The site on this DUF4258 domain-containing protein poses a problem of mixed chemistry. Aromatic side chains at the end of a helix sit among arginines and lysines, next to a short loop that offers mainly backbone and hydroxyl groups. A binder has to cover the nonpolar surface while finding partners for the polar groups around it.

Target sequence: MQKKNPLFPQKPALKWTMHVKGKMRFYGLSESRVKRVIAHPERAEAGIAPKTTAVMQPITKKGKITQEIWVMYQDKKTQRTIITAWRYPGKSPVRETIPIPGNIRDELQREGYLT

Starting antibody Fv: VH: QVQLVQSGAEVKKPGSSVKVSCKASGYDLSNSVVHWVRQAPGQGLEWIGYIDTESGDAEYNQKFKDKATITADESTNTAYMELSSLRSEDTAVYYCARGLGGLNYWGQGTLVTVSS VL: DIQMTQSPSTLSASVGDRVTITCSASSSISDVHWYQQKPGKAPKLLIYTTSYLASGVPARFSGSGSGTEFTLTISSLQPDDFATYYCHQLYSSPPTFGQGTKVEVK

The predicted pose of the binder on its target:
């Protein structure tokens, strides 16, 4: 559908944190790739910080999931802040917390996102 | 097995241009980004830019914004960097590197020599 | 731009020595990555995200630090470790490398 569904308001203004830009450079993720994950997630779950959402798209080779691309963001009125992003090797368990790398969790804690 | 194979060494005159190729094998370029880094003789490493080969989006070091053009051809699994208006200080080894968990795989380097 | 300054620029050492290389950022960054380069060869990723060893890197290599100060340590220098080492930040654009530290035979 080329027009927005009336039940979904106008796209929020995107804010790219220094943290997420750094992780995008590290994991090889473009803005286009991150936007695609947000727009067409296969999974959407609560993020690890208050009022955050974590979304995922898989990378499939020969019918098998070989990676997952995860993006965590926070919406506030008209702004969407892209907080972090990463690649997860293989397929993560669905019934557990999101598979956020320990170093990213520690960085978010130091930056005050988890309190 | 992941490999990045670059085009061969070039000798160029000042004011000319050169296009360096970087062909990937063992993985699909569209699943990562390709960085370009240069190293002048006896000097350190300097980041030029990178490209997302799927979207064609590129980010450049502002120092190289008017010098380098980074492109990719997804159908041939090859990234390219073109350097224009070459000067003697552009003499360097130019590397491509896969940007997936840091710069974890590098091409062998392409020496570009600019002399009259 | 964030400037990465390594110390020392050159280091003479013997096999078995403990070697420490420092990397100082001009402003606070989240982490650094370390590369090893031998003459005529491309750099090789050693350590990513300050302290994580890349695949196949021996355990004698370690990294630490935060904020503006980071270190690479080789606990017992081996003959294969004589090389030039670079720190690198991907936190801010443009990504920048330190000027390098050459570890050479004493």
């Amino acid at each position: 559908m080329q027009k927005k569904n009336p039940l979904f308001p106008q796209k929020p203004a995107l804010k790219w944190t220094m943290h997420v830009k750094g992780k995008m450079r590290f994991y090889g993720l473009s803005e286009s790739r991150v936007k695609r994950v947000i727009a067409h997630p296969e999974r959407a779950e609560a993020g690890i910080a208050p009022k955050t959402t974590a979304v995922m798209q898989p990378i499939t080779k020969k019918g098998k999931i070989t990676q997952e691309i995860w993006v965590m963001y926070q919406d506030k009125k008209t702004q969407r802040t892209i907080i972090t992003a990463w690649r997860y090797p293989g397929k993560s368990p669905v019934r557990e917390t999101i598979p956020i790398p320990g170093n990213i969790r520690d960085e978010l804690q130091r930056e005050g996102y988890l309190t | 097995q992941v490999q990045l194979v670059q085009s061969g060494a070039e000798v160029k005159k000042p004011g000319s241009s050169v296009k360096v190729s970087c062909k990937a094998s063992g993985y699909d370029l569209s699943n990562s980004v390709v960085h370009w880094v240069r190293q002048a003789p006896g000097q350190g490493l300097e980041w030029i830019g990178y490209i997302d080969t799927e979207s064609g989006d590129a980010e450049y070091n502002q120092k190289f914004k008017d010098k380098a053009t980074i492109t990719a051809d997804e159908s041939t699994n090859t990234a390219y960097m073109e350097l224009s208006s070459l000067r003697s200080e552009d003499t360097a080894v130019y590397y491509c590197a896969r940007g997936l968990g840091g710069l974890n795989y590098w091409g062998q380097g392409t020496l570009v020599t600019v002399s009259s | 731009d964030i400037q990465m300054t390594q110390s020392p620029s050159t280091l003479s050492a013997s096999v078995g020595d403990r070697v420490t290389i420092t990397c100082s950022a001009s402003s606070s960054i989240s982490d650094v990555h370390w590369y090893q380069q031998k003459p005529g060869k491309a750099p090789k990723l050693l350590i990513y995200t300050t302290s994580y060893l890349a695949s196949g890197v021996p355990a004698r290599f370690s990294g630490s630090g935060s904020g503006t100060e980071f270190t690479l340590t080789i606990s017992s220098l081996q003959p294969d470790d004589f090389a030039t080492y670079y720190c690198h930040q991907l936190y801010s654009s443009p990504p920048t490398f330190g000027q390098g530290t050459k570890v050479e035979v004493k």

Numbering is sequential along each chain, and the antibody's residues are marked VH or VL. Structures and outcomes alike come from a predictive model's assessment of the interface, not from measurement.

At the start, VL His33, Tyr48 and Leu90 gather around target Phe26, while the CDR-H3 backbone hydrogen-bonds to target Phe26 and Gly28. CDR-H2 supplies carboxylates to target Arg25, Arg33 and Arg36. Each design adds one edit to the current lead, initially this Fv, and is compared with it.

## Design 1: VH position 100

VH Leu100 to Ser makes the modelled interaction stronger. The leucine, in CDR-H3, lies against target Arg87, whereas serine only brushes that residue and target Phe26, Tyr27 and Gly28. VH Asn31 also picks up contact with target Ile59. A polar side chain may suit the neighborhood of an arginine better than a purely hydrocarbon one, although the serine forms no clear new bond. This design becomes the current lead.

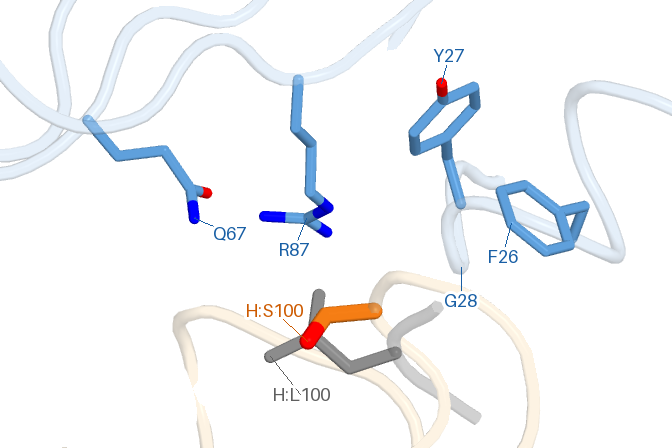
VH Leu100 to Ser, with the old side chain in gray, the new one in orange, and target Phe26, Tyr27, Gly28, Gln67 and Arg87 in blue. Only one of the repeated predictions is pictured each time, with dashes for its possible hydrogen bonds; a bond that most other predictions lack is treated as absent in the text.

## Design 2: VH position 30

With VH Ser30 to Val, the ranking is essentially unchanged. This CDR-H1 residue hydrogen-bonds to target Arg33 through its backbone, and valine does the same, which probably explains why the hydroxyl is not missed. Serine stays.

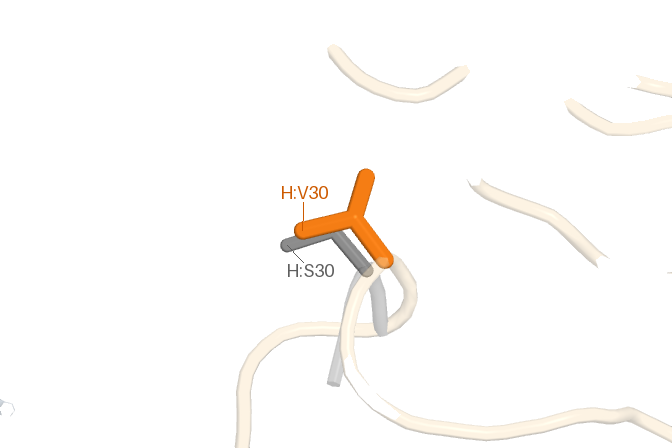
VH Ser30 to Val, with no target residue near enough to be drawn.

## Design 3: VH position 101

VH Gly101 to Thr is disfavored by the calculation. The glycine makes a main-chain hydrogen bond with target Phe26; threonine gives that up and rests against target Tyr27 instead. A β-branched residue likely makes it harder for CDR-H3 to bring its backbone up to the helix end, and the new contact does not compensate. We keep glycine.

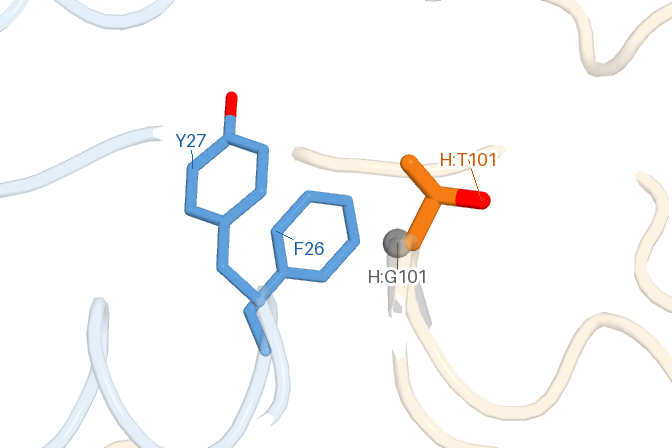
VH Gly101 to Thr beside target Phe26 and Tyr27.

## Design 4: VL position 90

VL Leu90 to Phe ranks far lower. In CDR-L3, the leucine lies against both target Arg25 and Phe26, and its backbone hydrogen-bonds to that arginine. The variant cannot be placed reliably on the target, so there are no new contacts to read. Both side chains are hydrophobic, which suggests that shape matters here. The edit is dropped.

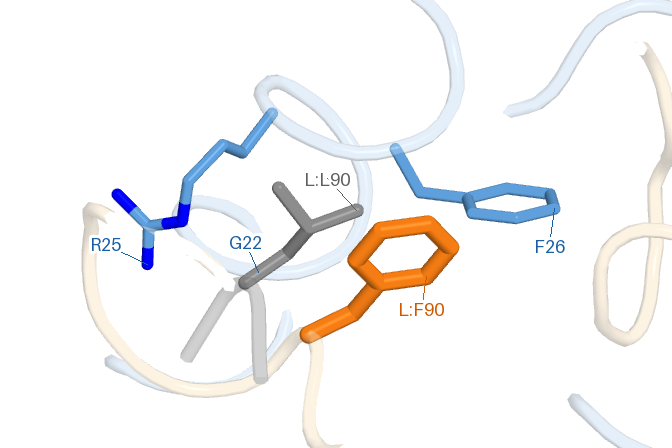
VL Leu90 to Phe near target Gly22, Arg25 and Phe26.

## Design 5: VL position 93

Changing VL Ser93 to Tyr makes the modelled interaction much weaker. This CDR-L3 serine only grazes target Arg25, and with tyrosine the predicted arrangement of the complex becomes uncertain. So light a contact does not explain the loss, though a bulky ring might crowd the arginine or reshape the loop. The current lead stands.

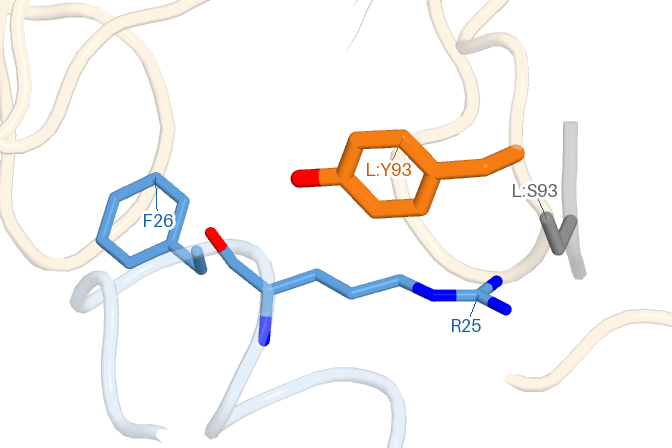
VL Ser93 to Tyr near target Arg25 and Phe26.

## Design 6: VH position 100

VH Ser100 to Pro underperforms badly in silico. Like serine, proline touches the target only lightly, here at Tyr27 and Arg87. Its neighbors tell us more: VH Gly99 loses its main-chain hydrogen bond with target Gly28, and VH Gly101 loses its own with target Phe26. Proline restricts backbone rotation and has no amide hydrogen, so it plausibly distorts this stretch of CDR-H3. VL Pro95 gains contact with target Arg25, but that is not enough, and serine is retained.

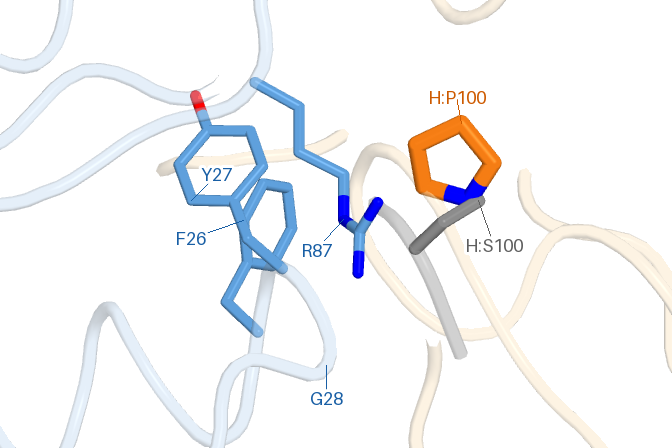
VH Ser100 to Pro with target Phe26, Tyr27, Gly28 and Arg87.

## Design 7: VH position 59

VH Glu59 to Asp is strongly disfavored by the calculation. The glutamate reaches from CDR-H2 to form a salt bridge with target Arg25, and the variant yields no dependable model of the complex. Aspartate has the same charge but is one methylene shorter, so I suspect its carboxylate falls short of the arginine. Glutamate stays.

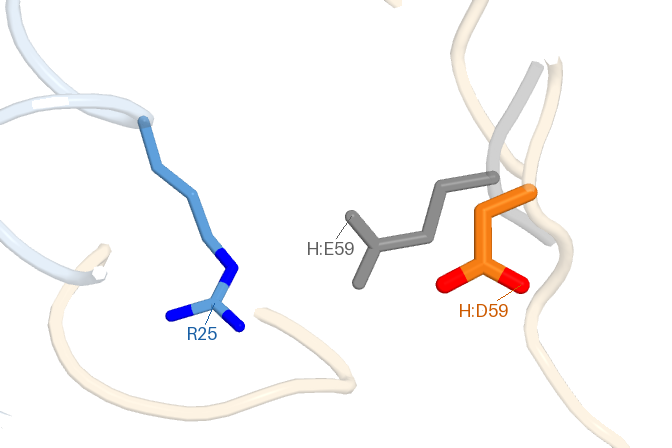
VH Glu59 to Asp near target Arg25, with the variant laid onto the earlier design's pose.

## Design 8: VH position 29

VH Leu29 to Ser outperforms the current lead in silico. The leucine has no consistent contact with the target, while the serine's backbone hydrogen-bonds to target Arg33. Nearby, contact with target Ile59 and a backbone hydrogen bond to target Arg87 both pass from VH Asn31 to VH Ser30. VH Asn31 now meets target Gly28, which loses its main-chain bond with VH Gly99.

Position 29 often anchors CDR-H1 in its own domain, so removing the leucine may let the loop settle differently against the target. The edit is carried forward.

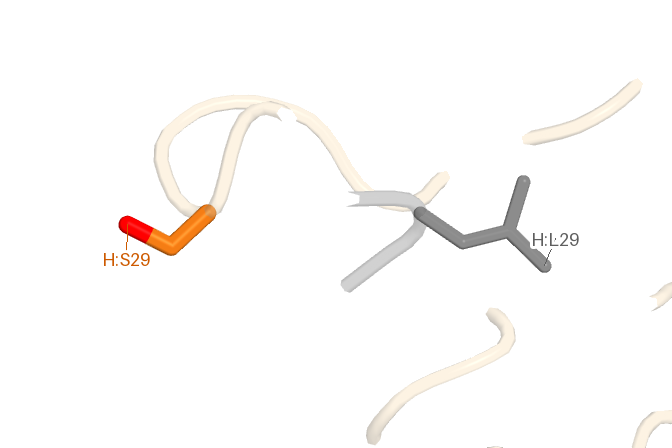
VH Leu29 to Ser, with the old binder laid onto the new pose and no target residue within drawing range.

## Design 9: VL position 90

For VL Leu90 to Thr, the result is far inferior by the score. No trustworthy pose emerges to compare with leucine's contacts on target Arg25 and Phe26. Threonine is shorter and more polar, and may cover that surface poorly. With a larger and a smaller residue both disfavored, the space appears closely matched to leucine, which remains.

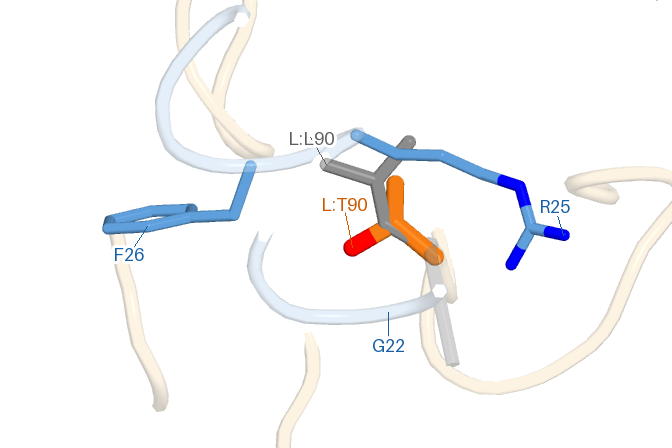
VL Leu90 to Thr, laid onto the earlier design's pose near target Gly22, Arg25 and Phe26.

## Design 10: VH position 30

VH Ser30 to Asn ranks lower. Asparagine preserves the contact with target Ile59 and the backbone hydrogen bond to target Arg87, but loses the one to target Arg33. VH Asp28 also loses a salt bridge with target Lys61. In CDR-H2, VH Asp57 lets go of target Ser30 and the backbone of target Ser32, while VH Asp52 gains a hydrogen bond to the latter residue. The amide may nudge both loops, although valine was tolerated here in an earlier background. We stay with serine.

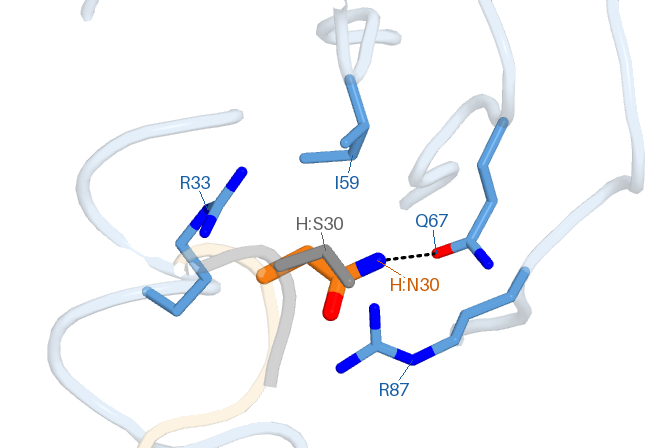
VH Ser30 to Asn among target Arg33, Ile59, Gln67 and Arg87.

## Design 11: VL position 91

The modelled interaction gets weaker with VL Tyr91 to Ser. This CDR-L3 tyrosine rests on target Met18 and hydrogen-bonds to target Arg25 through its backbone; serine merely skims those residues and target Gly22. An aromatic ring is a good partner for methionine, and losing that cover is a likely cost. Across the interface, VH Ser30 gains a hydrogen bond to target Arg87, but VH links to target Arg33 and Lys61 disappear. Tyrosine is kept.

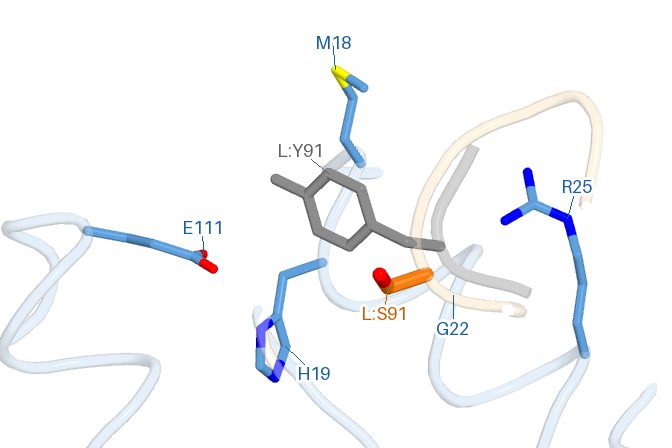
VL Tyr91 to Ser with target Met18, His19, Gly22, Arg25 and Glu111.

## Design 12: VL position 33

VL His33 to Tyr ranks much lower. Both rings sit against target Phe26 from CDR-L1. Elsewhere, VH Ser55 gains a hydrogen bond to target Ser32 and VH Asp57 loses contact with target Ser30. These small shifts hardly account for so large a drop; the longer ring may simply fit the space beside the phenylalanine less well. The current lead is unchanged.

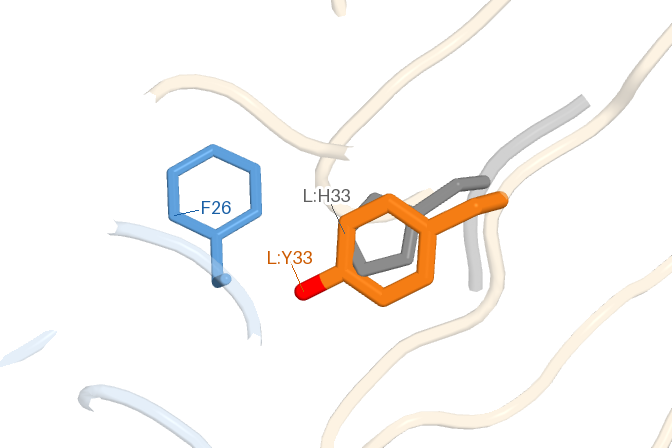
VL His33 to Tyr next to target Phe26.

## Design 13: VL position 90

VL Leu90 to Trp underperforms by a wide margin in silico. Tryptophan still touches target Arg25 and Phe26, but the backbone hydrogen bond to the arginine is gone. VH Ser30 and Glu54 lose their links to target Arg33, and VH Asp57 leaves target Ser30, with only a new bond from VH Ser30 to target Arg87 in return. The indole may hold CDR-L3 out of position, consistent with a site that suits leucine's particular shape. It is not adopted.

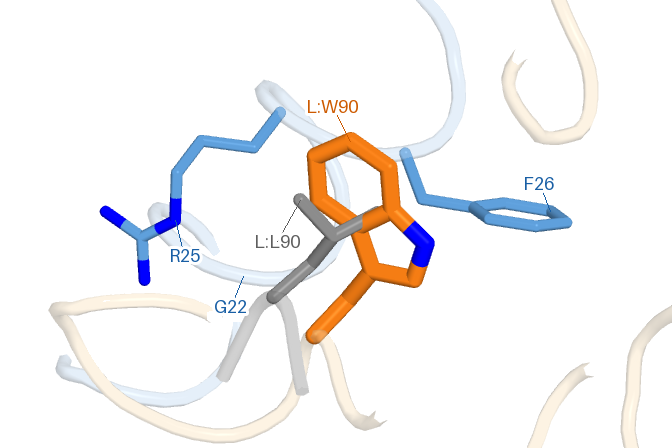
VL Leu90 to Trp beside target Gly22, Arg25 and Phe26.

## Design 14: VH position 52

With VH Asp52 to Gln, the modelled interaction is far weaker. The CDR-H2 aspartate nestles against target Ser30 and hydrogen-bonds to it, whereas the glutamine variant has no well-defined placement. A short carboxylate is a good acceptor for a serine hydroxyl. Glutamine changes both length and charge, and we cannot tell which matters more. Aspartate stays.

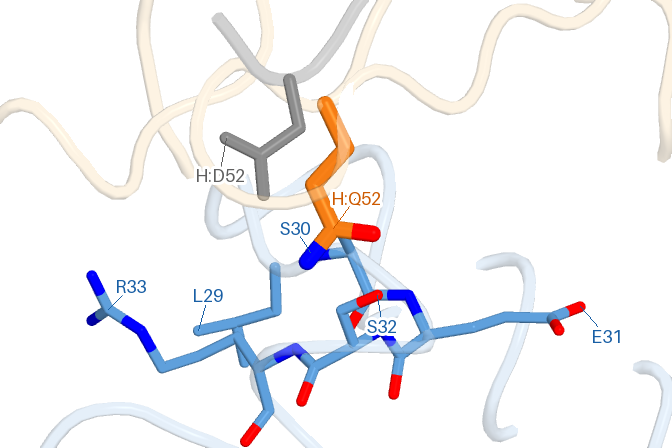
VH Asp52 to Gln, laid onto the earlier design's pose beside target residues Leu29 through Arg33.

## Design 15: VH position 100

VH Ser100 to Lys comes out about level by the score. In the current lead the serine lies against target Arg87, and lysine does too, despite bringing like charges together. VH Val33 gains contact with target Ser30 and VH Asp52 bonds to target Ser32, while VH links to target Arg33 and Lys61 are lost. The position seems to have room for a long, flexible polar residue, but with no gain we keep serine.

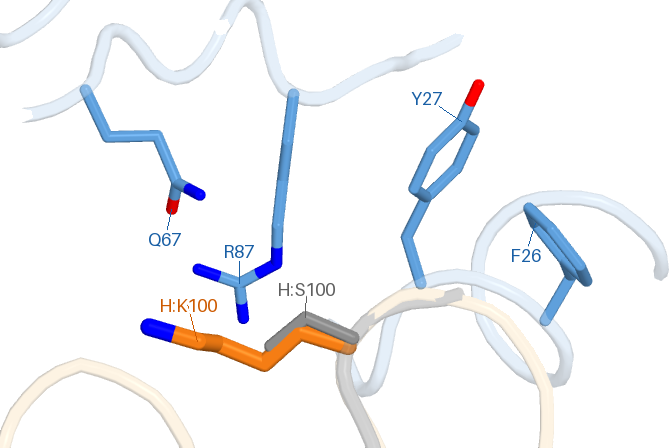
VH Ser100 to Lys with target Phe26, Tyr27, Gln67 and Arg87.

## Design 16: VH position 28

The calculation disfavors VH Asp28 to Gly. The CDR-H1 aspartate's salt bridge with target Lys61 gives way to a backbone hydrogen bond, and VH Ser30 and Glu54 lose their links to target Arg33. The same interactions lapsed without penalty in the previous design, so they are an incomplete explanation; glycine may also loosen the loop. The edit is set aside.

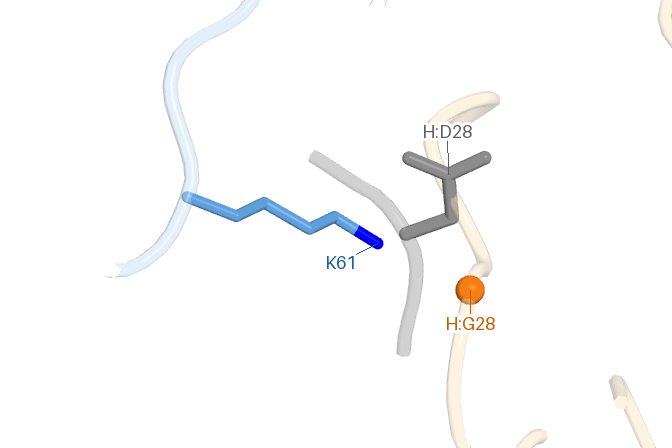
VH Asp28 to Gly near target Lys61, with the old binder laid onto the new pose.

## Design 17: VH position 58

VH Ala58 to Thr is superior by the score. Neither residue makes lasting contact with the target, but neighboring VH Asp57 gains a hydrogen bond to the backbone of target Glu31. The salt bridges from VH Asp28 to target Lys61 and from VH Glu54 to target Arg33 are lost. Threonine favors an extended backbone and may help position this part of CDR-H2, an indirect effect. This design becomes the current lead.

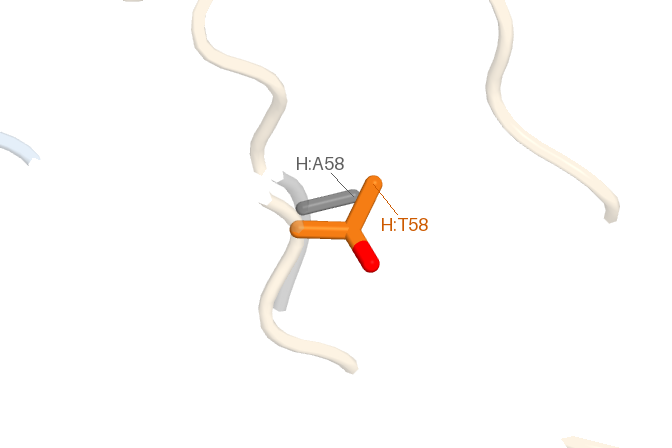
VH Ala58 to Thr, with no target residue close enough to appear.

## What the predictions favor

Design 17 is the best overall, ranking far above the start with a confidently predicted interface. It carries three edits: VH Leu29 to Ser, VH Ala58 to Thr and VH Leu100 to Ser.

Final Fv: VH: QVQLVQSGAEVKKPGSSVKVSCKASGYDSSNSVVHWVRQAPGQGLEWIGYIDTESGDTEYNQKFKDKATITADESTNTAYMELSSLRSEDTAVYYCARGSGGLNYWGQGTLVTVSS VL: DIQMTQSPSTLSASVGDRVTITCSASSSISDVHWYQQKPGKAPKLLIYTTSYLASGVPARFSGSGSGTEFTLTISSLQPDDFATYYCHQLYSSPPTFGQGTKVEVK

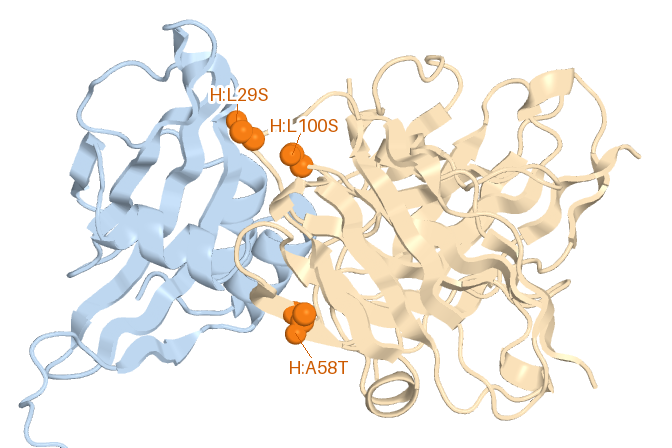
The whole final complex, with the target in pale blue, the binder in pale orange and the side chains that differ from the start as orange spheres.

The predictions favor a close fit around target Arg25 and Phe26. That means leucine at VL 90, histidine at VL 33, a full-length glutamate at VH 59 to reach the arginine, and glycine at VH 101, whose backbone bonds to the phenylalanine alongside that of VH Gly102. On either side, an aromatic VL Tyr91 covers target Met18, and a short, acidic VH Asp52 engages target Ser30. VH Asp57, though never varied, bonds to target Glu31 and Ser32.

The predicted gains come from residues with little direct grip: serine at VH 29 and 100, and threonine at VH 58. Serine at VH 30 and aspartate at VH 28 are worth keeping, although the salt bridges to target Arg33 and Lys61 appear dispensable.

The calculations argue against larger rings at VL 33, 90 and 93, against trimming VL 90, VL 91 or VH 59, and against glutamine at VH 52. They also disfavor proline at VH 100 and threonine at VH 101, where CDR-H3 appears to need the freedom to lay its backbone against the target.